Student: The target is a hemerythrin domain-containing protein from a Candidatus Woesearchaeota archaeon.

Target sequence: MDLIQQLKQEHIEILRLFEGMDLRLLKETIITHLELENNLLYPALAKCKEKEPKELSLKFSKEMIGISKKTLVFFGKYEKINVLKLRKDVEFNKGLAERIMEIKKRFAIEESILFPAYEKYVRG

Starting binder: SKEKKEKLLDLLFEELDEYMFIFVYLLLNMIKAVIEDSDDGDDGEEEIKKIVKEFFSEYKKNKKKFKKEIKEIVESL

In silico complex, binder last:
């Protein structure tokens, strides 16, 4: 499977998993997805001759580190708590909505900016 | 380039609309859980009103913040 097709499919699956409330699976899926981007997507952009993909790689890998830390802290706080108690917990659900919004914004930016840059400069 | 930035803004704002679906799902899950925990329904109704108010207020703030961040990122390109 093409790297960009795989990453797009993982975006769909992660957003679907937020609906299922399986926090452990969601955490593991997000971490694996971010590792794939850090190990394959960003290094490939960073190795390009052109200035644009290099700058995109540097900028967005830094942002990904911040997003990763926030996401791990959130799931670490709640992942061992009984999901039936979390369903009506206002602070948990407000935090989850914030995580979903930040992740969805990130995925939209990746699909609109980073993935086309990979297709243009890496796959050519 | 101004045209490309405007098209990118439009596309990213369209993606923002899809997040509403997940937000509504979370809100409905909370309401359902409150109803399931309530024996007589009196405390459940006031709890539901509070949840809807707080959650919708949070949604509006986050949507505005997301729009601002999208504009900043597009402008930085």
């Amino acid at each position: 499977m093409d790297l960009i097709q795989q990453l797009k499919q993982e975006h769909i699956e992660i957003l679907r998993l937020f609906e299922g409330m399986d926090l452990r699976l969601l955490k593991e899926t997000i971490i694996t997805h971010l590792e794939l981007e850090n190990n394959l997507l960003y290094p490939a952009l960073a190795k390009c001759k052109e200035k644009e993909p290099k700058e995109l790689s540097l900028k967005f890998s830094k942002e990904m580190i911040g997003i990763s830390k926030k996401t791990l802290v959130f799931f670490g706080k709640y992942e061992k708590i009984n999901v039936l108690k979390l369903r009506k917990d206002v602070e948990f659900n407000k935090g989850l909505a914030e995580r979903i919004m930040e992740i969805k914004k990130r995925f939209a930016i990746e699909e609109s900016i980073l993935f086309p840059a990979y297709e243009k400069y890496v796959r050519g | 380039s101004k045209e490309k930035k405007e098209k990118l803004l439009d596309l990213l704002f369209e993606e923002l609309d899809e997040y509403m679906f997940i937000f509504v799902y979370l809100l409905l899950n909370m309401i359902k859980a409150v109803i399931e925990d309530s024996d007589d329904g009196d405390d459940g109704e006031e709890e539901i009103k509070k949840i809807v108010k707080e959650f919708f207020s949070e949604y509006k703030k986050n949507k505005k913040k997301f729009k601002k961040e999208i504009k900043e990122i597009v402008e930085s390109l």

Every structure and effect on binding here comes from computation, not experiment.

What happens if the binder changes glutamate 15 to aspartate and lysine 32 to arginine?

Tutor: That variant is predicted to bind more weakly, so the starting binder remains the baseline. Asp15 keeps Glu15's contact with target Ala108 and avoids the like charge of target Glu111. Lys32 lies near target Arg87, which Arg32 only grazes. These contacts don't explain the loss.

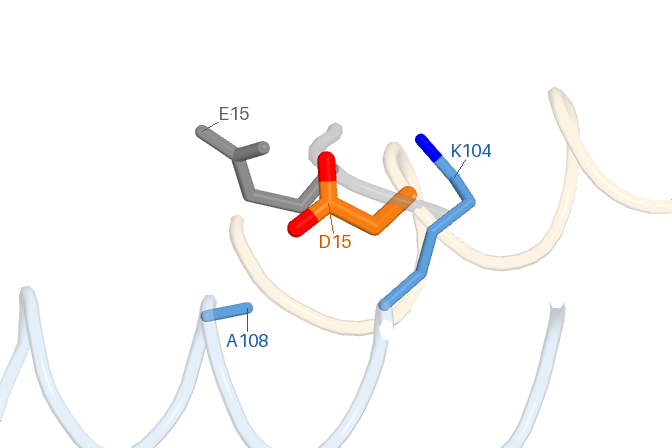
Glutamate 15 to aspartate, with the old side chain gray, the new one orange, and target Lys104 and Ala108 blue. These views use one predicted model apiece and draw its polar contacts as dashes; the text counts only contacts that most of the models share.

Student: What about glutamate 15 to isoleucine with glutamate 58 to phenylalanine?

Tutor: The pair is predicted to be highly advantageous and becomes the baseline. Both glutamates sit near target acids, Glu111 and Glu98 respectively. Now Ile15, on the binder's first helix, rests against target Lys104, while Phe58, on the second, covers target Lys94, Ala97 and Glu98. Trading repulsion for nonpolar contact probably helps, though neither change can be credited alone.

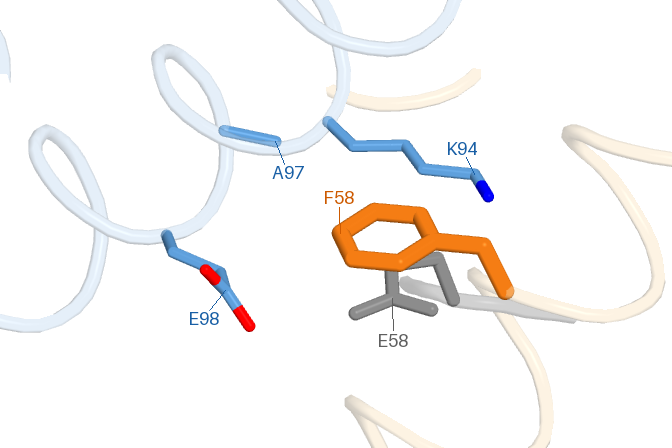
Glutamate 58 to phenylalanine, beside target Lys94, Ala97 and Glu98.

Student: And leucine 26 to tyrosine, methionine 30 to proline and asparagine 62 to glutamine?

Tutor: Together they are predicted to be severely damaging. In the baseline, Leu26 meets target Ala97, Met30 lies across target Lys88, Val90 and Asn93, and Asn62 brushes target Glu98. The variant has no reliable placement on the target. Proline is a plausible culprit, since it interrupts a helix's backbone hydrogen bonds.

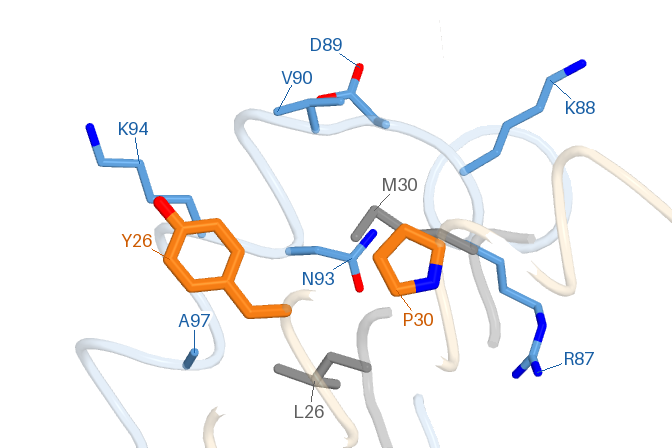
Methionine 30 to proline and leucine 26 to tyrosine, near target Lys88, Val90, Asn93 and Ala97.

Student: How do glutamate 14 to lysine and isoleucine 15 to aspartate fare?

Tutor: This variant is predicted to bind much more weakly. Binder position 14 has no lasting contact either way. Asp15 only skims target Lys104 and Ala108, and the binder's Leu8 and Leu12 lose contacts too. Position 15 seems to prefer a nonpolar group against the lysine's carbon chain to an opposite charge.

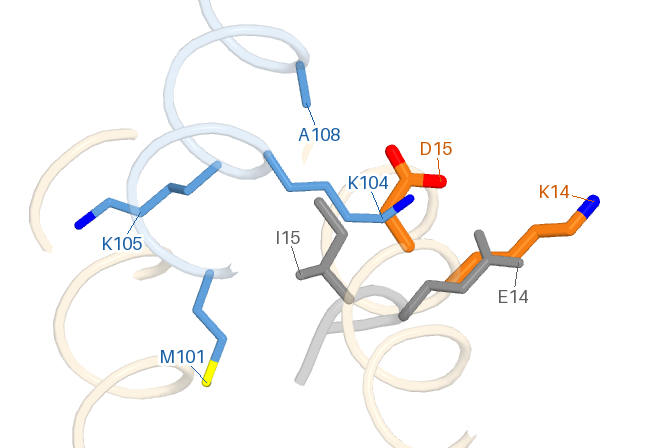
Isoleucine 15 to aspartate and glutamate 14 to lysine, with target Met101, Lys104, Lys105 and Ala108.

Student: What of isoleucine 22 to threonine with leucine 26 to serine?

Tutor: They are predicted to be very damaging. Ile22 sits against target Ile100 and Lys104, and Leu26 against target Ala97. Their replacements hardly reach target Lys104 and Asn93, respectively. Small polar side chains probably leave this largely hydrophobic patch poorly covered.

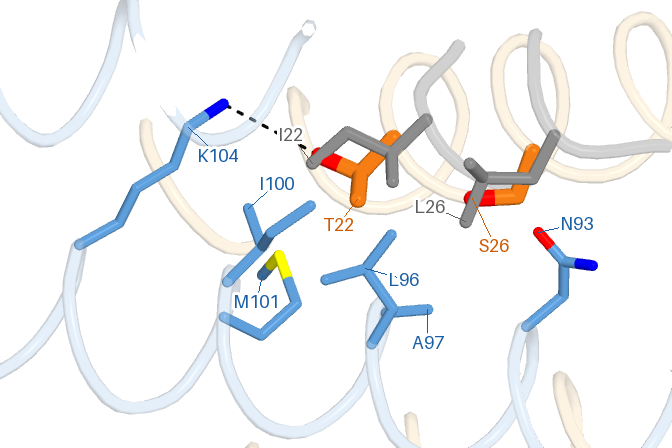
Isoleucine 22 to threonine and leucine 26 to serine, facing target Asn93, Ala97, Ile100 and Lys104.

Student: Suppose the changes are leucine 8 to asparagine, phenylalanine 58 to methionine and phenylalanine 66 to valine?

Tutor: Much weaker binding is predicted, with no dependable bound arrangement. The baseline sets Leu8 against target Ile109 and Ser112, Phe58 around target Ala97, and Phe66 against target Met101 and Lys105. Losing nonpolar surface at all these sites may be too much, but their shares can't be separated.

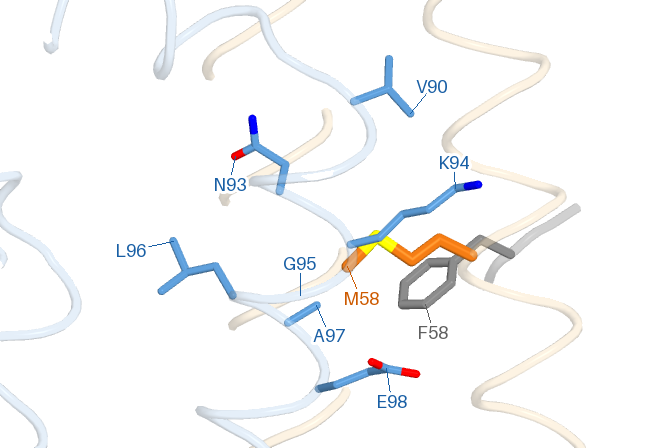
Phenylalanine 58 to methionine, overlaid on the baseline's pose, near target Lys94, Ala97 and Glu98.

Student: What about aspartate 37 to serine and isoleucine 51 to leucine?

Tutor: The pair is predicted to be tolerated, with no real gain, so the baseline stays. Ser37 replaces a salt bridge to target Lys88 with a hydrogen bond, and Leu51 meets target Val90 as Ile51 does. Keeping both partners may be why little changes.

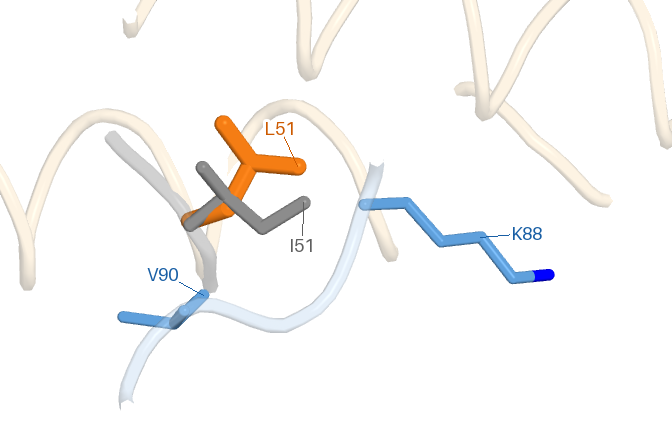
Isoleucine 51 to leucine, beside target Lys88 and Val90.

Student: And leucine 11 to isoleucine with leucine 26 to tyrosine?

Tutor: This one is predicted to bind more weakly. Ile11 loosens the contact Leu11 has with target Ala108. Tyr26 keeps target Ala97, adds target Leu96 and hydrogen-bonds to the backbone of target Phe18. The cost could lie in the looser packing or in accommodating the bulky ring; the contacts don't settle it.

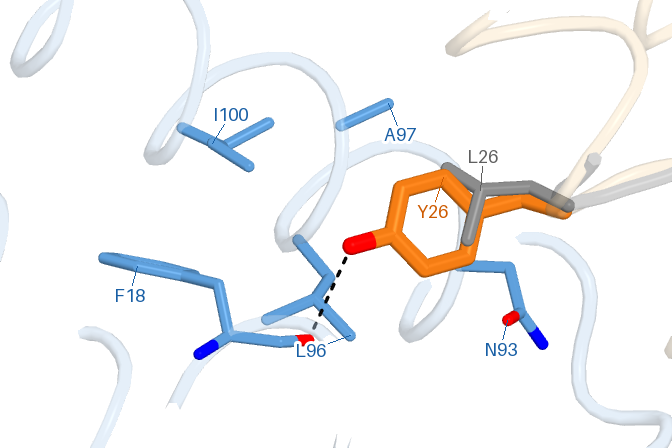
Leucine 26 to tyrosine, among target Phe18, Leu96 and Ala97.

Student: What comes of glutamate 47 to alanine and phenylalanine 66 to leucine?

Tutor: Predicted binding is about the same, and neither change is kept. Ala47 gives up a salt bridge to target Lys88, while Leu66 retains target Lys105 but loses target Met101. Those lost contacts appear dispensable here, the bridge perhaps because binder Asp37 also pairs with that lysine.

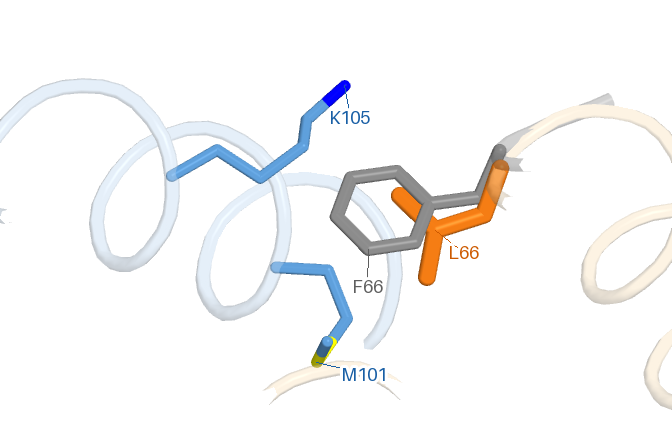
Phenylalanine 66 to leucine, with target Met101 and Lys105.

Student: What if leucine 26 to tyrosine comes with glutamate 36 to tyrosine?

Tutor: That is predicted to be strongly damaging. Tyr26 again reaches the backbone of target Phe18, but Tyr36 finds no stable partner, whereas Glu36 forms a salt bridge with target Arg87. The penalty exceeds that of the previous Tyr26 variant, suggesting that this bridge matters.

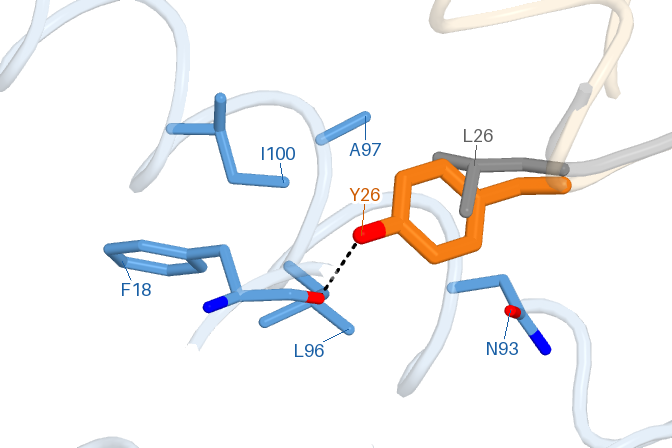
Leucine 26 to tyrosine, near target Phe18, Leu96, Ala97 and Ile100.

Student: And alanine 33 to lysine with glutamate 36 to arginine?

Tutor: The variant is predicted to bind far more weakly. Lys33 lies against target Arg87 and Lys88 just as Ala33 does, but Arg36 loses the bridge to target Arg87. Both changes bring positive charge toward a positive patch, which is probably unfavorable.

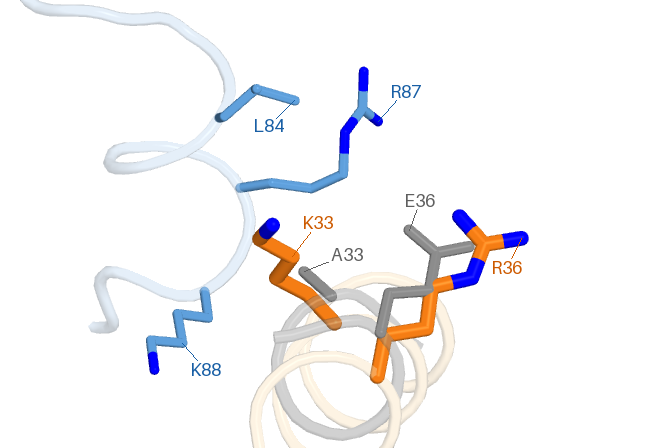
Alanine 33 to lysine and glutamate 36 to arginine, by target Leu84, Arg87 and Lys88.

Student: How about lysine 4 to asparagine, methionine 30 to leucine and lysine 60 to leucine?

Tutor: They are predicted to be highly damaging as a set. Binder positions 4 and 60 have no persistent contact before or after, which casts suspicion on Leu30. It keeps target Lys88 and Val90 but misses target Asn93, and binder Val34 loses target Lys88. Methionine's longer, flexible chain may fit better than a branched one.

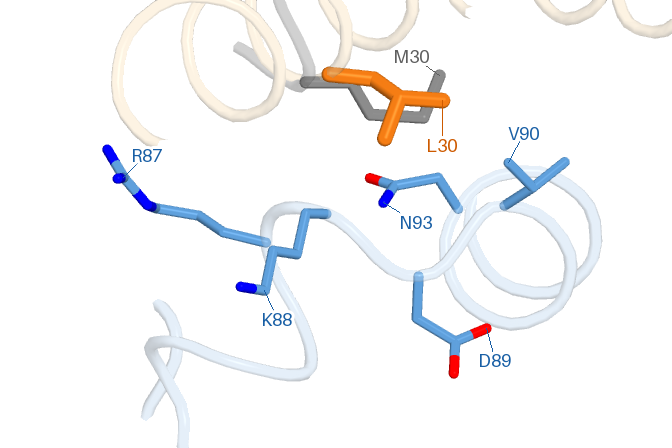
Methionine 30 to leucine, with target Lys88, Val90 and Asn93.

Student: What do leucine 11 to glutamine and tyrosine 19 to methionine do?

Tutor: This variant is predicted to bind more tightly and becomes the baseline. Gln11 exchanges leucine's contact with target Ala108 for a hydrogen bond to target Ser112. Met19 stays on target Met101, as the tyrosine does, and binder Phe23 gains target Ala97 and Met101, although Phe58 loses that alanine. The hydrogen bond, the repacking or both may be responsible.

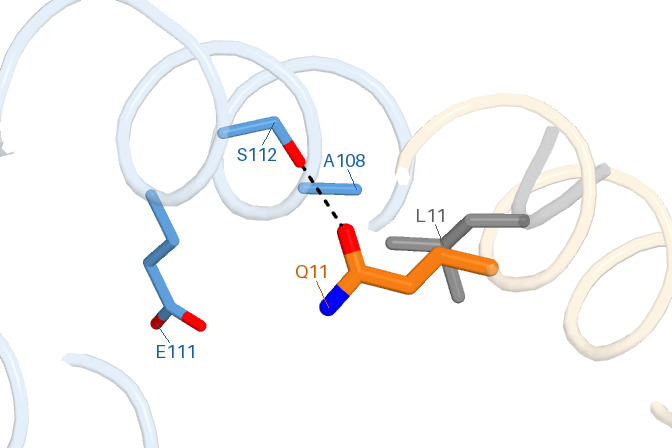
Leucine 11 to glutamine, beside target Ala108, Glu111 and Ser112.

Student: And leucine 8 to asparagine, leucine 12 to isoleucine and isoleucine 22 to leucine?

Tutor: The combination is predicted to be severely damaging. Asn8 loses leucine's hold on target Ala108, Ile109 and Ser112, Ile12 drops already faint contacts, and Gln11's hydrogen bond disappears. Leu22 keeps target Ile100 but trades target Lys104 for Ala97. A likely reading is that this end of the first helix needs a hydrophobic anchor.

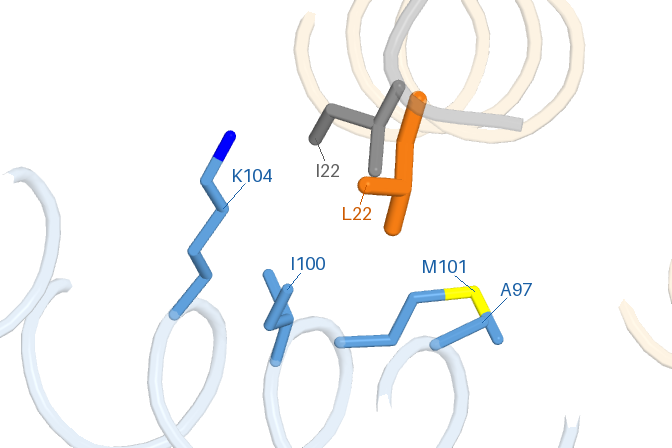
Isoleucine 22 to leucine, facing target Ala97, Ile100, Met101 and Lys104.

Student: What about leucine 8 to isoleucine with glutamate 36 to aspartate?

Tutor: These are predicted to be tolerated, without displacing the baseline. Ile8 keeps target Ser112 and shifts from target Ala108 and Ile109 to Ile113, while Asp36 preserves the bridge to target Arg87. Chemical character seems to matter more than exact shape at these positions.

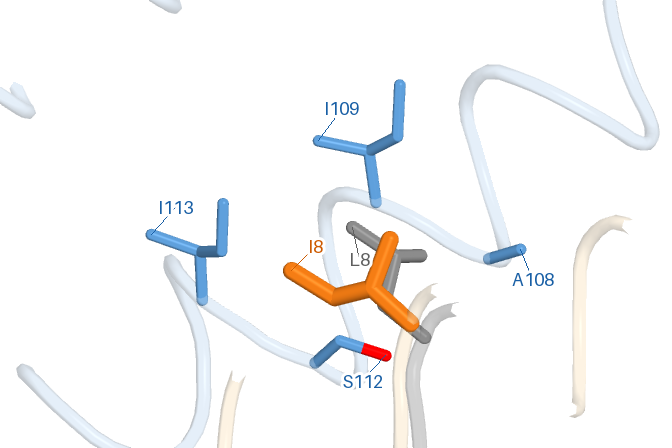
Leucine 8 to isoleucine, with target Ala108, Ile109, Ser112 and Ile113.

Student: How do methionine 19 to lysine, leucine 26 to alanine and glutamate 47 to glutamine turn out?

Tutor: The variant is predicted to bind much more weakly. Lys19 leaves target Met101, and Ala26 meets target Asn93 instead of Ala97. Gln47 hydrogen-bonds to target Lys88, which Glu47 only brushes in this baseline, but the whole binder shifts and its Leu8 loses its packing. The central nonpolar side chains may hold the helix in register.

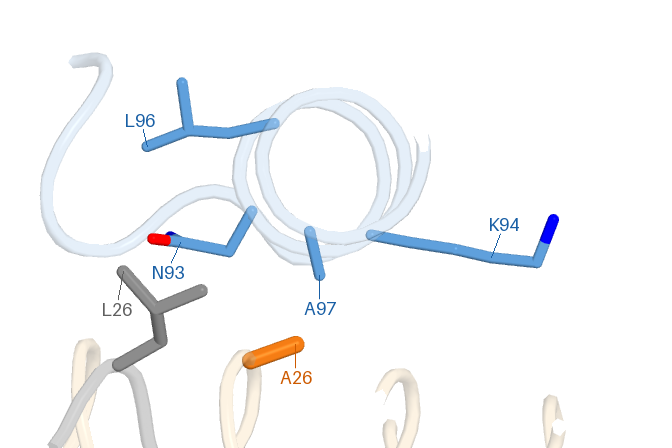
Leucine 26 to alanine, near target Asn93, Leu96 and Ala97.

Student: And isoleucine 15 to leucine, aspartate 37 to arginine and glutamate 47 to arginine?

Tutor: A large loss of binding is predicted. Leu15 keeps target Lys104 and adds target Lys105, so the arginines look more suspect. Arg37 forfeits the salt bridge to target Lys88, Arg47 puts a like charge beside that lysine, and binder Glu36 loses its bridge too. Repulsion is the probable cause.

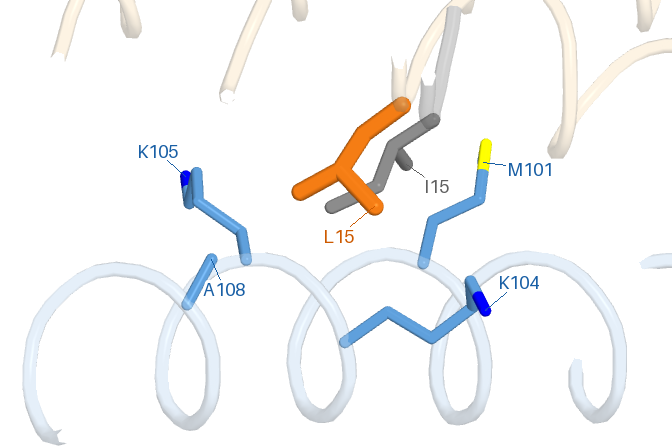
Isoleucine 15 to leucine, beside target Lys104 and Lys105.

Student: What of isoleucine 22 to threonine, leucine 26 to valine and methionine 30 to glutamate?

Tutor: They are predicted to be very damaging. Thr22 gains a hydrogen bond to target Lys104, Glu30 gains one to target Asn93, and Val26 still touches target Ala97. However, the binder's Glu18 loses its bridge to target Lys104, and its Val34 and Ile51 lose packing. The polar bonds apparently don't repay the loss of larger hydrophobic side chains.

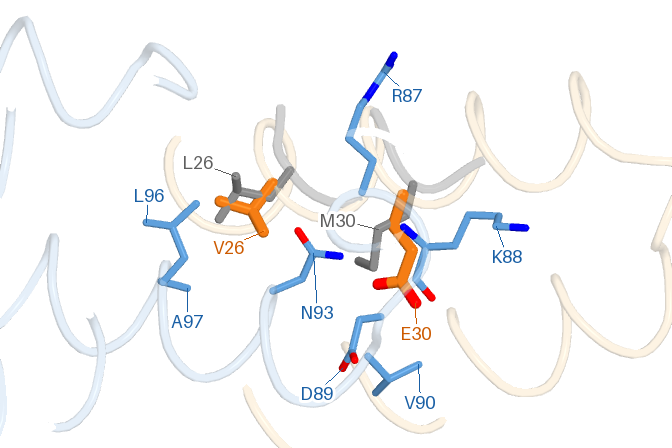
Methionine 30 to glutamate and leucine 26 to valine, with target Lys88, Val90, Asn93 and Ala97.

Student: What happens with lysine 4 to asparagine, lysine 7 to aspartate and aspartate 37 to glutamate?

Tutor: They are predicted to be advantageous and are carried forward. The longer Glu37 keeps the salt bridge to target Lys88 and also lies against it, while binder Glu47 regains its own bridge there. Asn4 grazes the target around Ser112, much like Lys4, and Asp7 makes a faint contact that Lys7 lacks. Shedding positive charge may also suit this lysine-rich face, but no change is isolated.

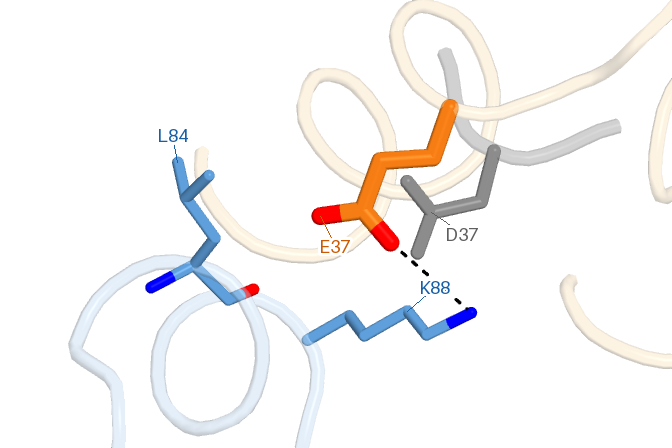
Aspartate 37 to glutamate, beside target Leu84 and Lys88.

Student: Which design is best overall?

Tutor: That latest variant, predicted to bind far more tightly than the start. It carries Asn4, Asp7, Gln11, Ile15, Met19, Glu37 and Phe58.

Its sequence is: SKENKEDLLDQLFEILDEMMFIFVYLLLNMIKAVIEESDDGDDGEEEIKKIVKEFFSFYKKNKKKFKKEIKEIVESL

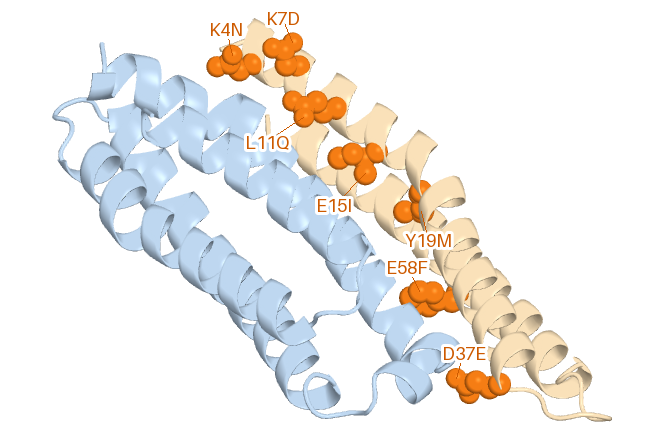
The final complex, with the target pale blue, the binder pale orange and side chains that differ from the start as orange spheres.

Student: So what does this target want from a binder?

Tutor: The predictions favor a nonpolar stripe along the binder's first helix: leucine or isoleucine at 8, then Ile15, Met19, Ile22, Leu26 and Met30. It covers target Ile109, Lys104, Met101, Ile100, Ala97 and Val90, supported by Phe58 from the binder's second helix. They also favor binder Gln11 by target Ser112, an acid at 36 facing target Arg87, and an acid or hydrogen-bonding group at 37 facing target Lys88. Binder positions 51 and 66 accept leucine.

They disfavor added positive charge near target Arg87 and Lys88, acids at binder position 15, small or polar residues in the stripe, tyrosine at 26, and proline or leucine at 30. Since every variant combines changes, these patterns are firmer than the case for any single residue.